# Substitutions in a minibinder against a Bacillus DUF2691 protein

The target is a DUF2691 domain-containing protein from Bacillus, possibly a single domain of it: MIRGMTFEIPNEYGRFLFEILLALKASSFEWMIAGEEGYFIENGELGRELFPENKMVMAGGDLMLYLSPYTCYLIFADLKAFPKGKAADDIRTYKDFLKSDCQIAILIVDSSYTAVYCKDRERTERLYRFCRERFSNAEYIKDENDRNELAVW

The starting design is a 94-residue minibinder: NKLKKLSKLFRMMRLIVKKILDSESDKEVKISDISNHSDDEEKNALLNEFLSDDSKKEIVEVLNEFKKEKDDSFDAKQSTMKKVRKIFRKAIFQ

The two are predicted to dock like this:
């Protein structure tokens, strides 16, 4: 019934992806990272690319360490969580998500609009409570109101 | 206000390129497909303010290379989008 949630991150420099990953307790997963446009902030300006490769696989602990020290600016982000050793790059629709080992999908579009799909009910509820206090317009994604593709491009 | 303009530019680039990459048409991509991408003259003017004719030409070349290869896989589209985004970044941030 509940598939995940949508919310809006501020169109600002920040650590919003790190905050989302922290609320999801993301370190136990392996993450496929694709299709993103984002930058570290260096000397108050857009610096080097956050994820410079077309596709990257990172252990969740490494991803959290990578993101923790620095402020970023996110335009597009596409991150998908898998059990360790199960990462794949063919998750494009909710149907693909359901039949795969993918457990979490994080999609950020246009520097603001964010969707998170999550199979685990407790992680979904935890993130929803966090987003309702921290971000704007947090709403559940349900079977009857979702036709979204699970890709930012 | 700077960040709002920036996000709007990347949104326009994403939508233009996605439309072209998802199109079934065999037609050659032209500079006018970038310059006149929208019925909204303000959107076209904003994009054209930041993209020189040389930058548009480079983008068109990448998109036509994609069309010639006849590979419409997700990976091919992603690779092409990444190349276009690099050209676009250079045009905006120089």
């Amino acid at each position: 019934m509940i598939r995940g949630m949508t919310f809006e991150i501020p169109n600002e420099y920040g650590r919003f992806l790190f905050e989302i990953l922290l609320a999801l307790k993301a370190s136990s997963f392996e993450w496929m990272i694709a299709g993103e446009e984002g930058y570290f902030i260096e000397n108050g300006e857009l610096g080097r690319e956050l994820f410079p490769e077309n596709k990257m696989v990172m252990a969740g602990g490494d991803l959290m360490l990578y993101l923790s020290p620095y402020t970023c600016y996110l335009i597009f982000a596409d991150l998908k969580a898998f059990p360790k050793g199960k990462a794949a790059d063919d998750i494009r629709t909710y149907k693909d998500f359901l039949k795969s080992d993918c457990q979490i999908a994080i999609l950020i579009v246009d520097s603001s609009y964010t969707a998170v799909y999550c199979k685990d009910r407790e992680r979904t509820e935890r993130l929803y409570r966090f987003c309702r206090e921290r971000f704007s317009n947090a709403e559940y994604i349900k079977d009857e109101n979702d036709r979204n593709e699970l890709a930012v491009w | 206000n700077k960040l709002k303009k920036l996000s709007k530019l990347f949104r326009m680039m994403r939508l233009i390129v996605k439309k072209i990459l998802d199109s079934e048409s065999d037609k050659e991509v032209k500079i006018s497909d970038i310059s006149n991408h929208s019925d909204d003259e303000e959107k076209n003017a904003l994009l054209n303010e930041f993209l020189s004719d040389d930058s548009k030409k480079e983008i068109v070349e990448v998109l036509n290379e994609f069309k010639k290869e006849k590979d419409d896989s997700f990976d091919a589209k992603q690779s092409t989008m990444k190349k276009v985004r690099k050209i676009f970044r250079k045009a905006i941030f120089q």

The site combines target strand residues, including E37, Y39, L46, Y73, I75 and F76, with loop residues such as N11, N54, K55, D110 and W153. The binder meets it with helix 1 (contacts from L3 to K18) and helix 5 (F74 to F93). All structures and binding outcomes here are computed, not measured.

Each variant makes a substitution in the running best binder and is compared with it.

## 1. R14S

R14S, in helix 1, is predicted to bind worse than the starting design. Arginine lies against the target's F76 and forms a salt bridge with D110. Serine still touches F76 but cannot supply the bridge, and binder residues 3 and 7 lose hydrogen bonds to the target's N11. A short side chain probably secures this helix less well.

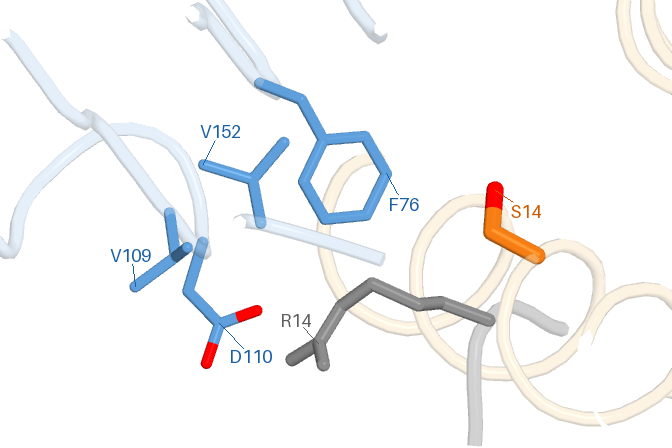
R14S near target F76, V109, D110 and V152, with the old side chain gray, the new one orange and target residues blue. Each close-up shows one of several predicted models, with close polar atoms joined by dashes; the text goes by what most predictions agree on, which may be fewer bonds.

## 2. Q78V

Q78V, in helix 5, leaves predicted binding about the same. Glutamine rests against the target's W153, whereas valine only grazes N54. That W153 contact appears dispensable, and the starting design remains the running best.

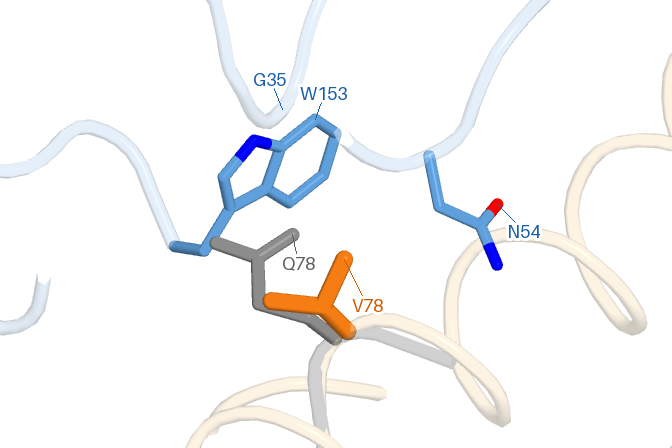
Q78V with target G35, N54 and W153.

## 3. S7T

The helix 1 substitution S7T is computed to be favorable. Serine hydrogen-bonds to the target's N11. Threonine keeps that bond, adds bonds to Y73 and S111, and fits against D110 and S111. Its extra methyl group may fill space while orienting the hydroxyl, outweighing the backbone hydrogen bonds lost at binder L3 and K18. S7T is carried forward.

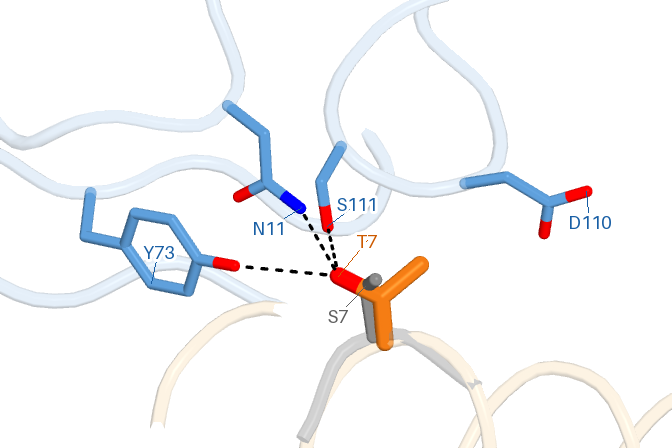
S7T among target N11, Y73, D110 and S111.

## 4. F93N

With F93N, at the end of helix 5, the design is predicted to bind worse. The phenylalanine ring covers the target's Y39 and L46, while asparagine finds no lasting partner. The likely cost is leaving this hydrophobic patch exposed.

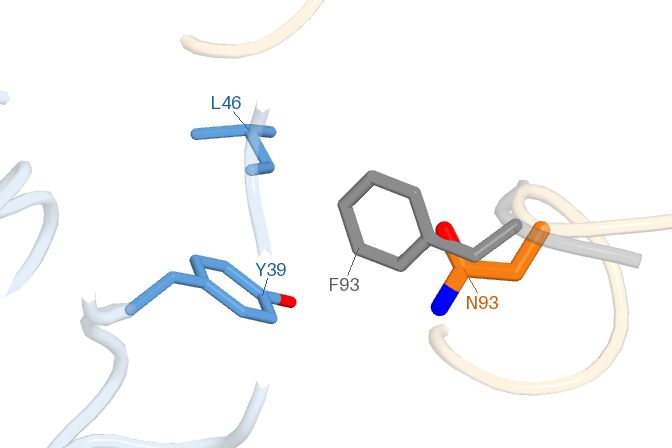
F93N beside target Y39 and L46.

## 5. L3V

L3V, at the start of helix 1, is predicted to bind far worse. Leucine nestles among the target's N11, E12, Y13 and Y73. Valine keeps the tyrosine contacts and a backbone hydrogen bond to Y73, but no longer reaches N11 or E12. Binder L6 also loses Y73, and T7 its bond to N11, suggesting that leucine helps seat this whole end of the helix.

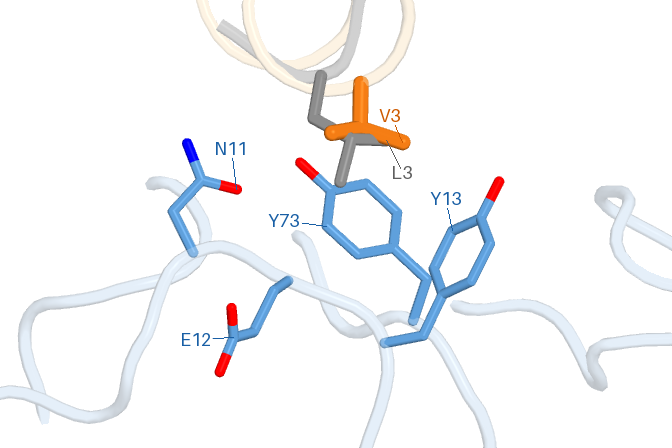
L3V with target N11, E12, Y13 and Y73.

## 6. L6V

One helical turn along, L6V is computed to be unfavorable. Leucine presses against the target's Y73 and I75, which valine only brushes, and binder L3 loses its backbone bond to Y73. Valine is also hydrophobic, so the problem is probably its shorter reach.

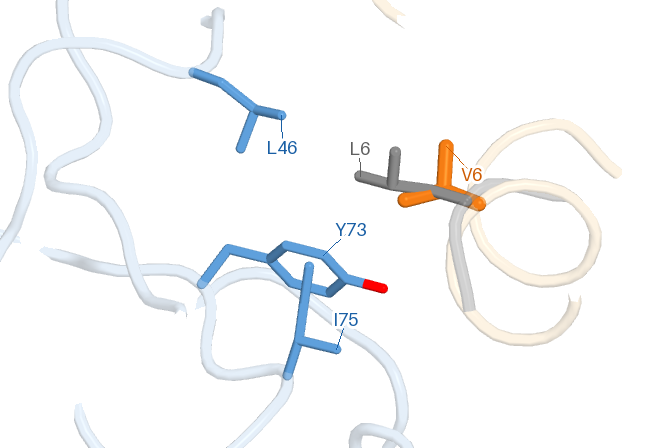
L6V near target L46, Y73 and I75.

## 7. R89I

The design carrying R89I, in helix 5, is predicted to bind worse. Arginine forms salt bridges with the target's E37 and E49 and a hydrogen bond with Y39. Isoleucine offers only nonpolar contact with E37, Y39 and I75. The binder also settles in a different position, with some contacts of its L3 and L6 lost. Taking a polar partner away from the glutamates is a plausible cause.

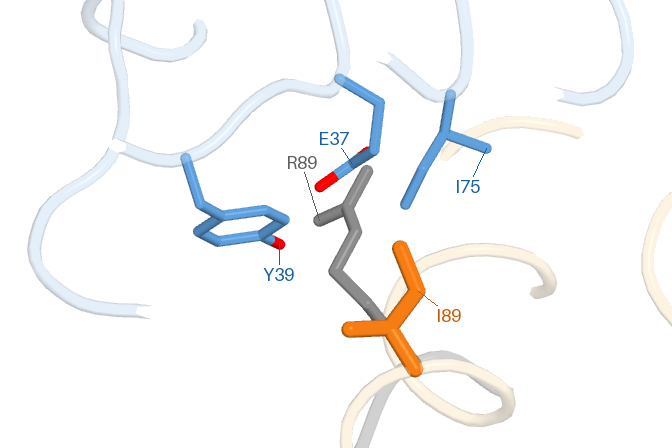
R89I with target E37, Y39 and I75, the old binder overlaid on the new pose.

## 8. F74L

F74L, in helix 5, is predicted to bind better. Phenylalanine touches the target's R92 and A151, while leucine sits against D89 and D90. Binder R14 gains contact with V152 but loses its D110 salt bridge, and K18 regains a hydrogen bond to the W153 backbone while nearing the positive R92. These mixed changes do not clearly explain the gain. The running best is now S7T/F74L.

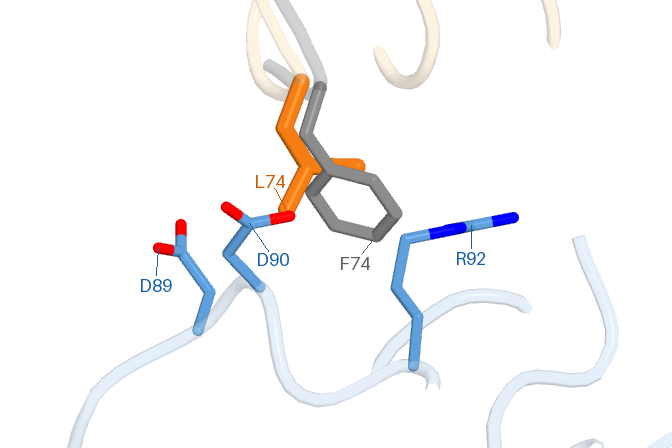
F74L with target D89, D90 and R92, the old binder superimposed on the new pose.

## 9. K82H

Also in helix 5, K82H is computed to be favorable. Lysine and histidine both lie against the target's N54, and the only other change is that binder L3 recovers contact with E12. A compact, mostly neutral ring may suit this loop, but the contacts leave the reason open. The running best becomes S7T/F74L/K82H.

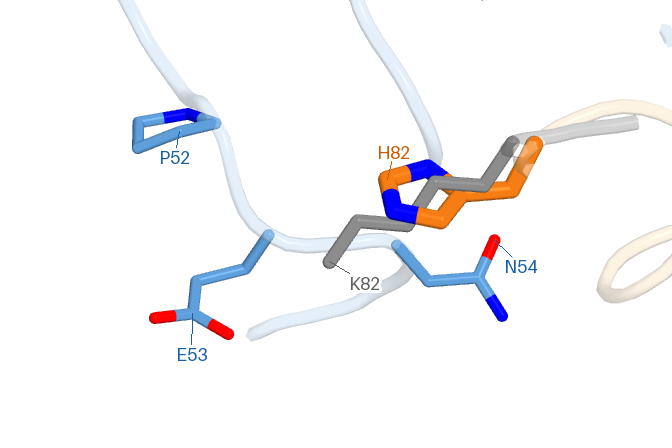
K82H beside target P52, E53 and N54.

## 10. L21I

Predicted binding is essentially unchanged by L21I, in helix 1. Neither side chain engages the target consistently, so this conservative swap has little to act on and is not kept.

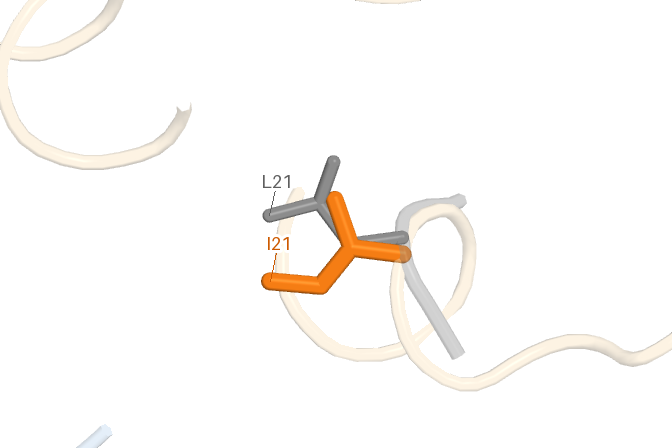
L21I, with no target residue near enough to show.

## 11. Q78R

Q78R, in helix 5, is computed to be roughly neutral. In the running best, glutamine hydrogen-bonds to the target's K55. Arginine instead touches A34 and N54 and brings its positive charge near K55, while binder R85 loses a bond to the G35 backbone. Together with Q78V, this suggests a tolerant position. Glutamine stays.

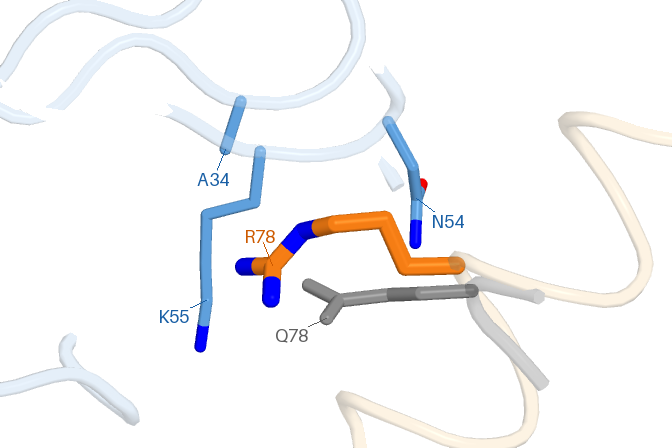
Q78R with target A34, N54 and K55.

## 12. K30T

K30T, in a binder loop, makes no real difference to predicted binding. Neither lysine nor threonine has a stable contact with the target, and the running best is unchanged.

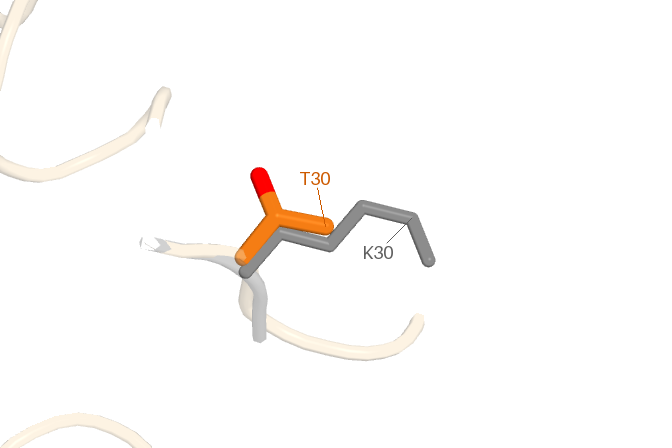
K30T, with no target residue within drawing range.

## 13. K18R

The helix 1 variant K18R is predicted to bind about as well as the running best. Lysine hydrogen-bonds to the target's W153 backbone but sits near the similarly charged R92. Arginine only skims E149, V152 and W153. Losing the bond and easing the repulsion may cancel out, and lysine is retained.

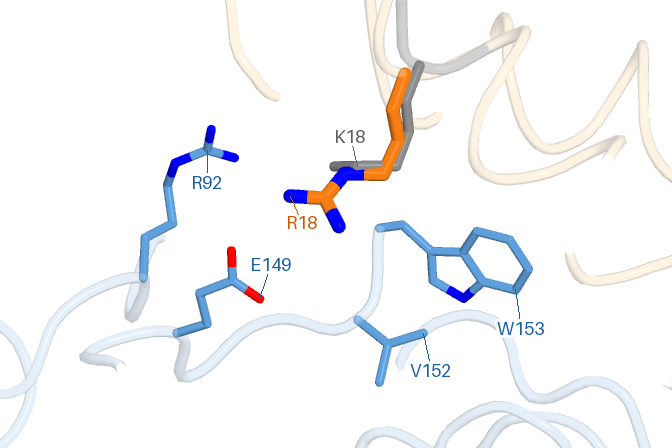
K18R near target R92, E149, V152 and W153.

## 14. R85E

R85E, in helix 5, is computed to be unfavorable. Arginine donates hydrogen bonds to the backbone of the target's G35 and E36, leans on G35 and W153, and forms a salt bridge with E37. Glutamate gives all this up and places a negative charge beside E37. Binder F10 and R14 also lose contact with F76 and W153, respectively. Attraction turning into repulsion probably accounts for much of the loss.

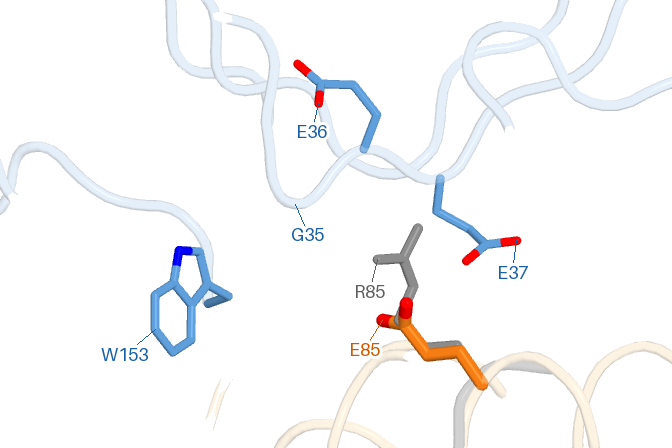
R85E with target G35, E36, E37 and W153.

## 15. L3F

L3F, in helix 1, is predicted to bind worse. The ring keeps leucine's contacts with the target's Y13 and Y73 and reaches L46, but leaves N11 and E12. As with valine, binder T7 loses its hydrogen bond to N11. Since a smaller and a larger hydrophobic residue both fall short, leucine's shape seems to be what matters.

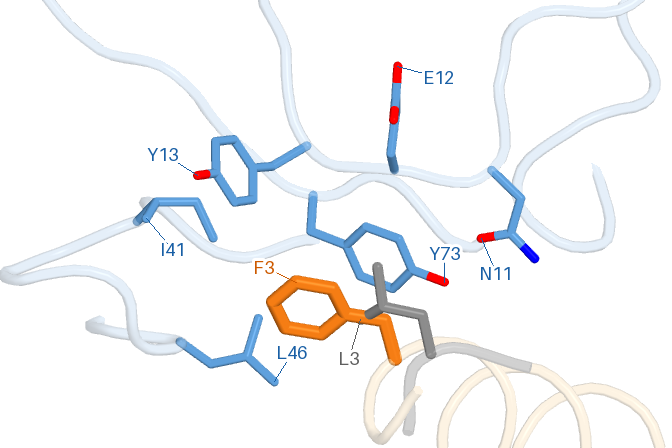
L3F among target N11, E12, Y13, I41, L46 and Y73.

## 16. L6S

With L6S, in helix 1, the design is predicted to bind far worse. Serine gives up leucine's fit against the target's Y73 and I75, making only glancing contact with L46 and I75. Binder L3 and T7 lose their hold on N11, and F10 loses F76. The drop exceeds that for valine, consistent with a need for both length and hydrophobicity.

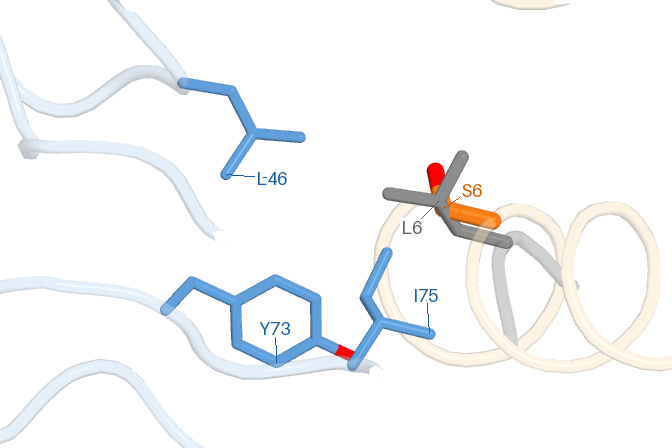
L6S near target L46, Y73 and I75.

## 17. R89Q

R89Q, in helix 5, is computed to be about neutral. Glutamine replaces arginine's salt bridges to the target's E37 and E49 with hydrogen bonds to both and to Y39. Binder R85 and K86 also form new salt bridges with E49. Set against R89I, this suggests that polar bonding can stand in for charge here, perhaps with help from those neighbors. Arginine stays.

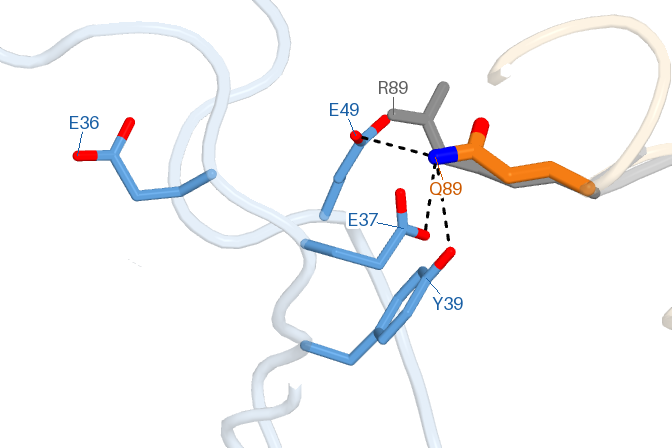
R89Q with target E36, E37, Y39 and E49.

## The best design

The overall best is S7T/F74L/K82H. It is predicted to bind far better than the starting design, and its modelled interface is a confident one.

Final sequence: NKLKKLTKLFRMMRLIVKKILDSESDKEVKISDISNHSDDEEKNALLNEFLSDDSKKEIVEVLNEFKKEKDDSLDAKQSTMHKVRKIFRKAIFQ

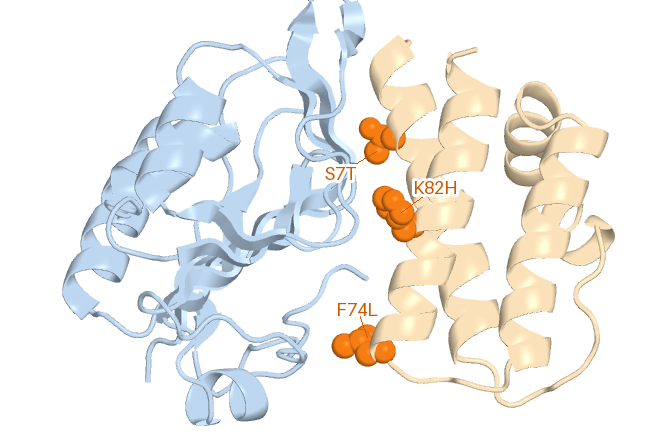
The final complex, with the target pale blue, the binder pale orange and the side chains that differ from the start as orange spheres.

## What this target wants from a binder

On helix 1, the predictions favor leucine at binder positions 3 and 6, against the target's Y13, Y73 and I75. They prefer threonine to serine at 7, where it bonds to N11, Y73 and S111, and arginine to serine at 14, beside F76, V152 and W153.

On helix 5, they favor arginine at 85 and a hydrogen-bond donor, arginine or glutamine, at 89, facing the acidic patch around the target's E37. Phenylalanine at 93 covers Y39 and L46. Leucine at 74 and histidine at 82 are preferred to the starting residues, for less clear reasons.

Binder F10, R11, D75 and M81 also contact the target but are untested, while positions 18, 21, 30 and 78 tolerate the substitutions tried. The predictions argue against resizing the leucine at 3, shortening side chains at 6 or 14, and placing an acid at 85, a nonpolar residue at 89 or a small polar one at 93.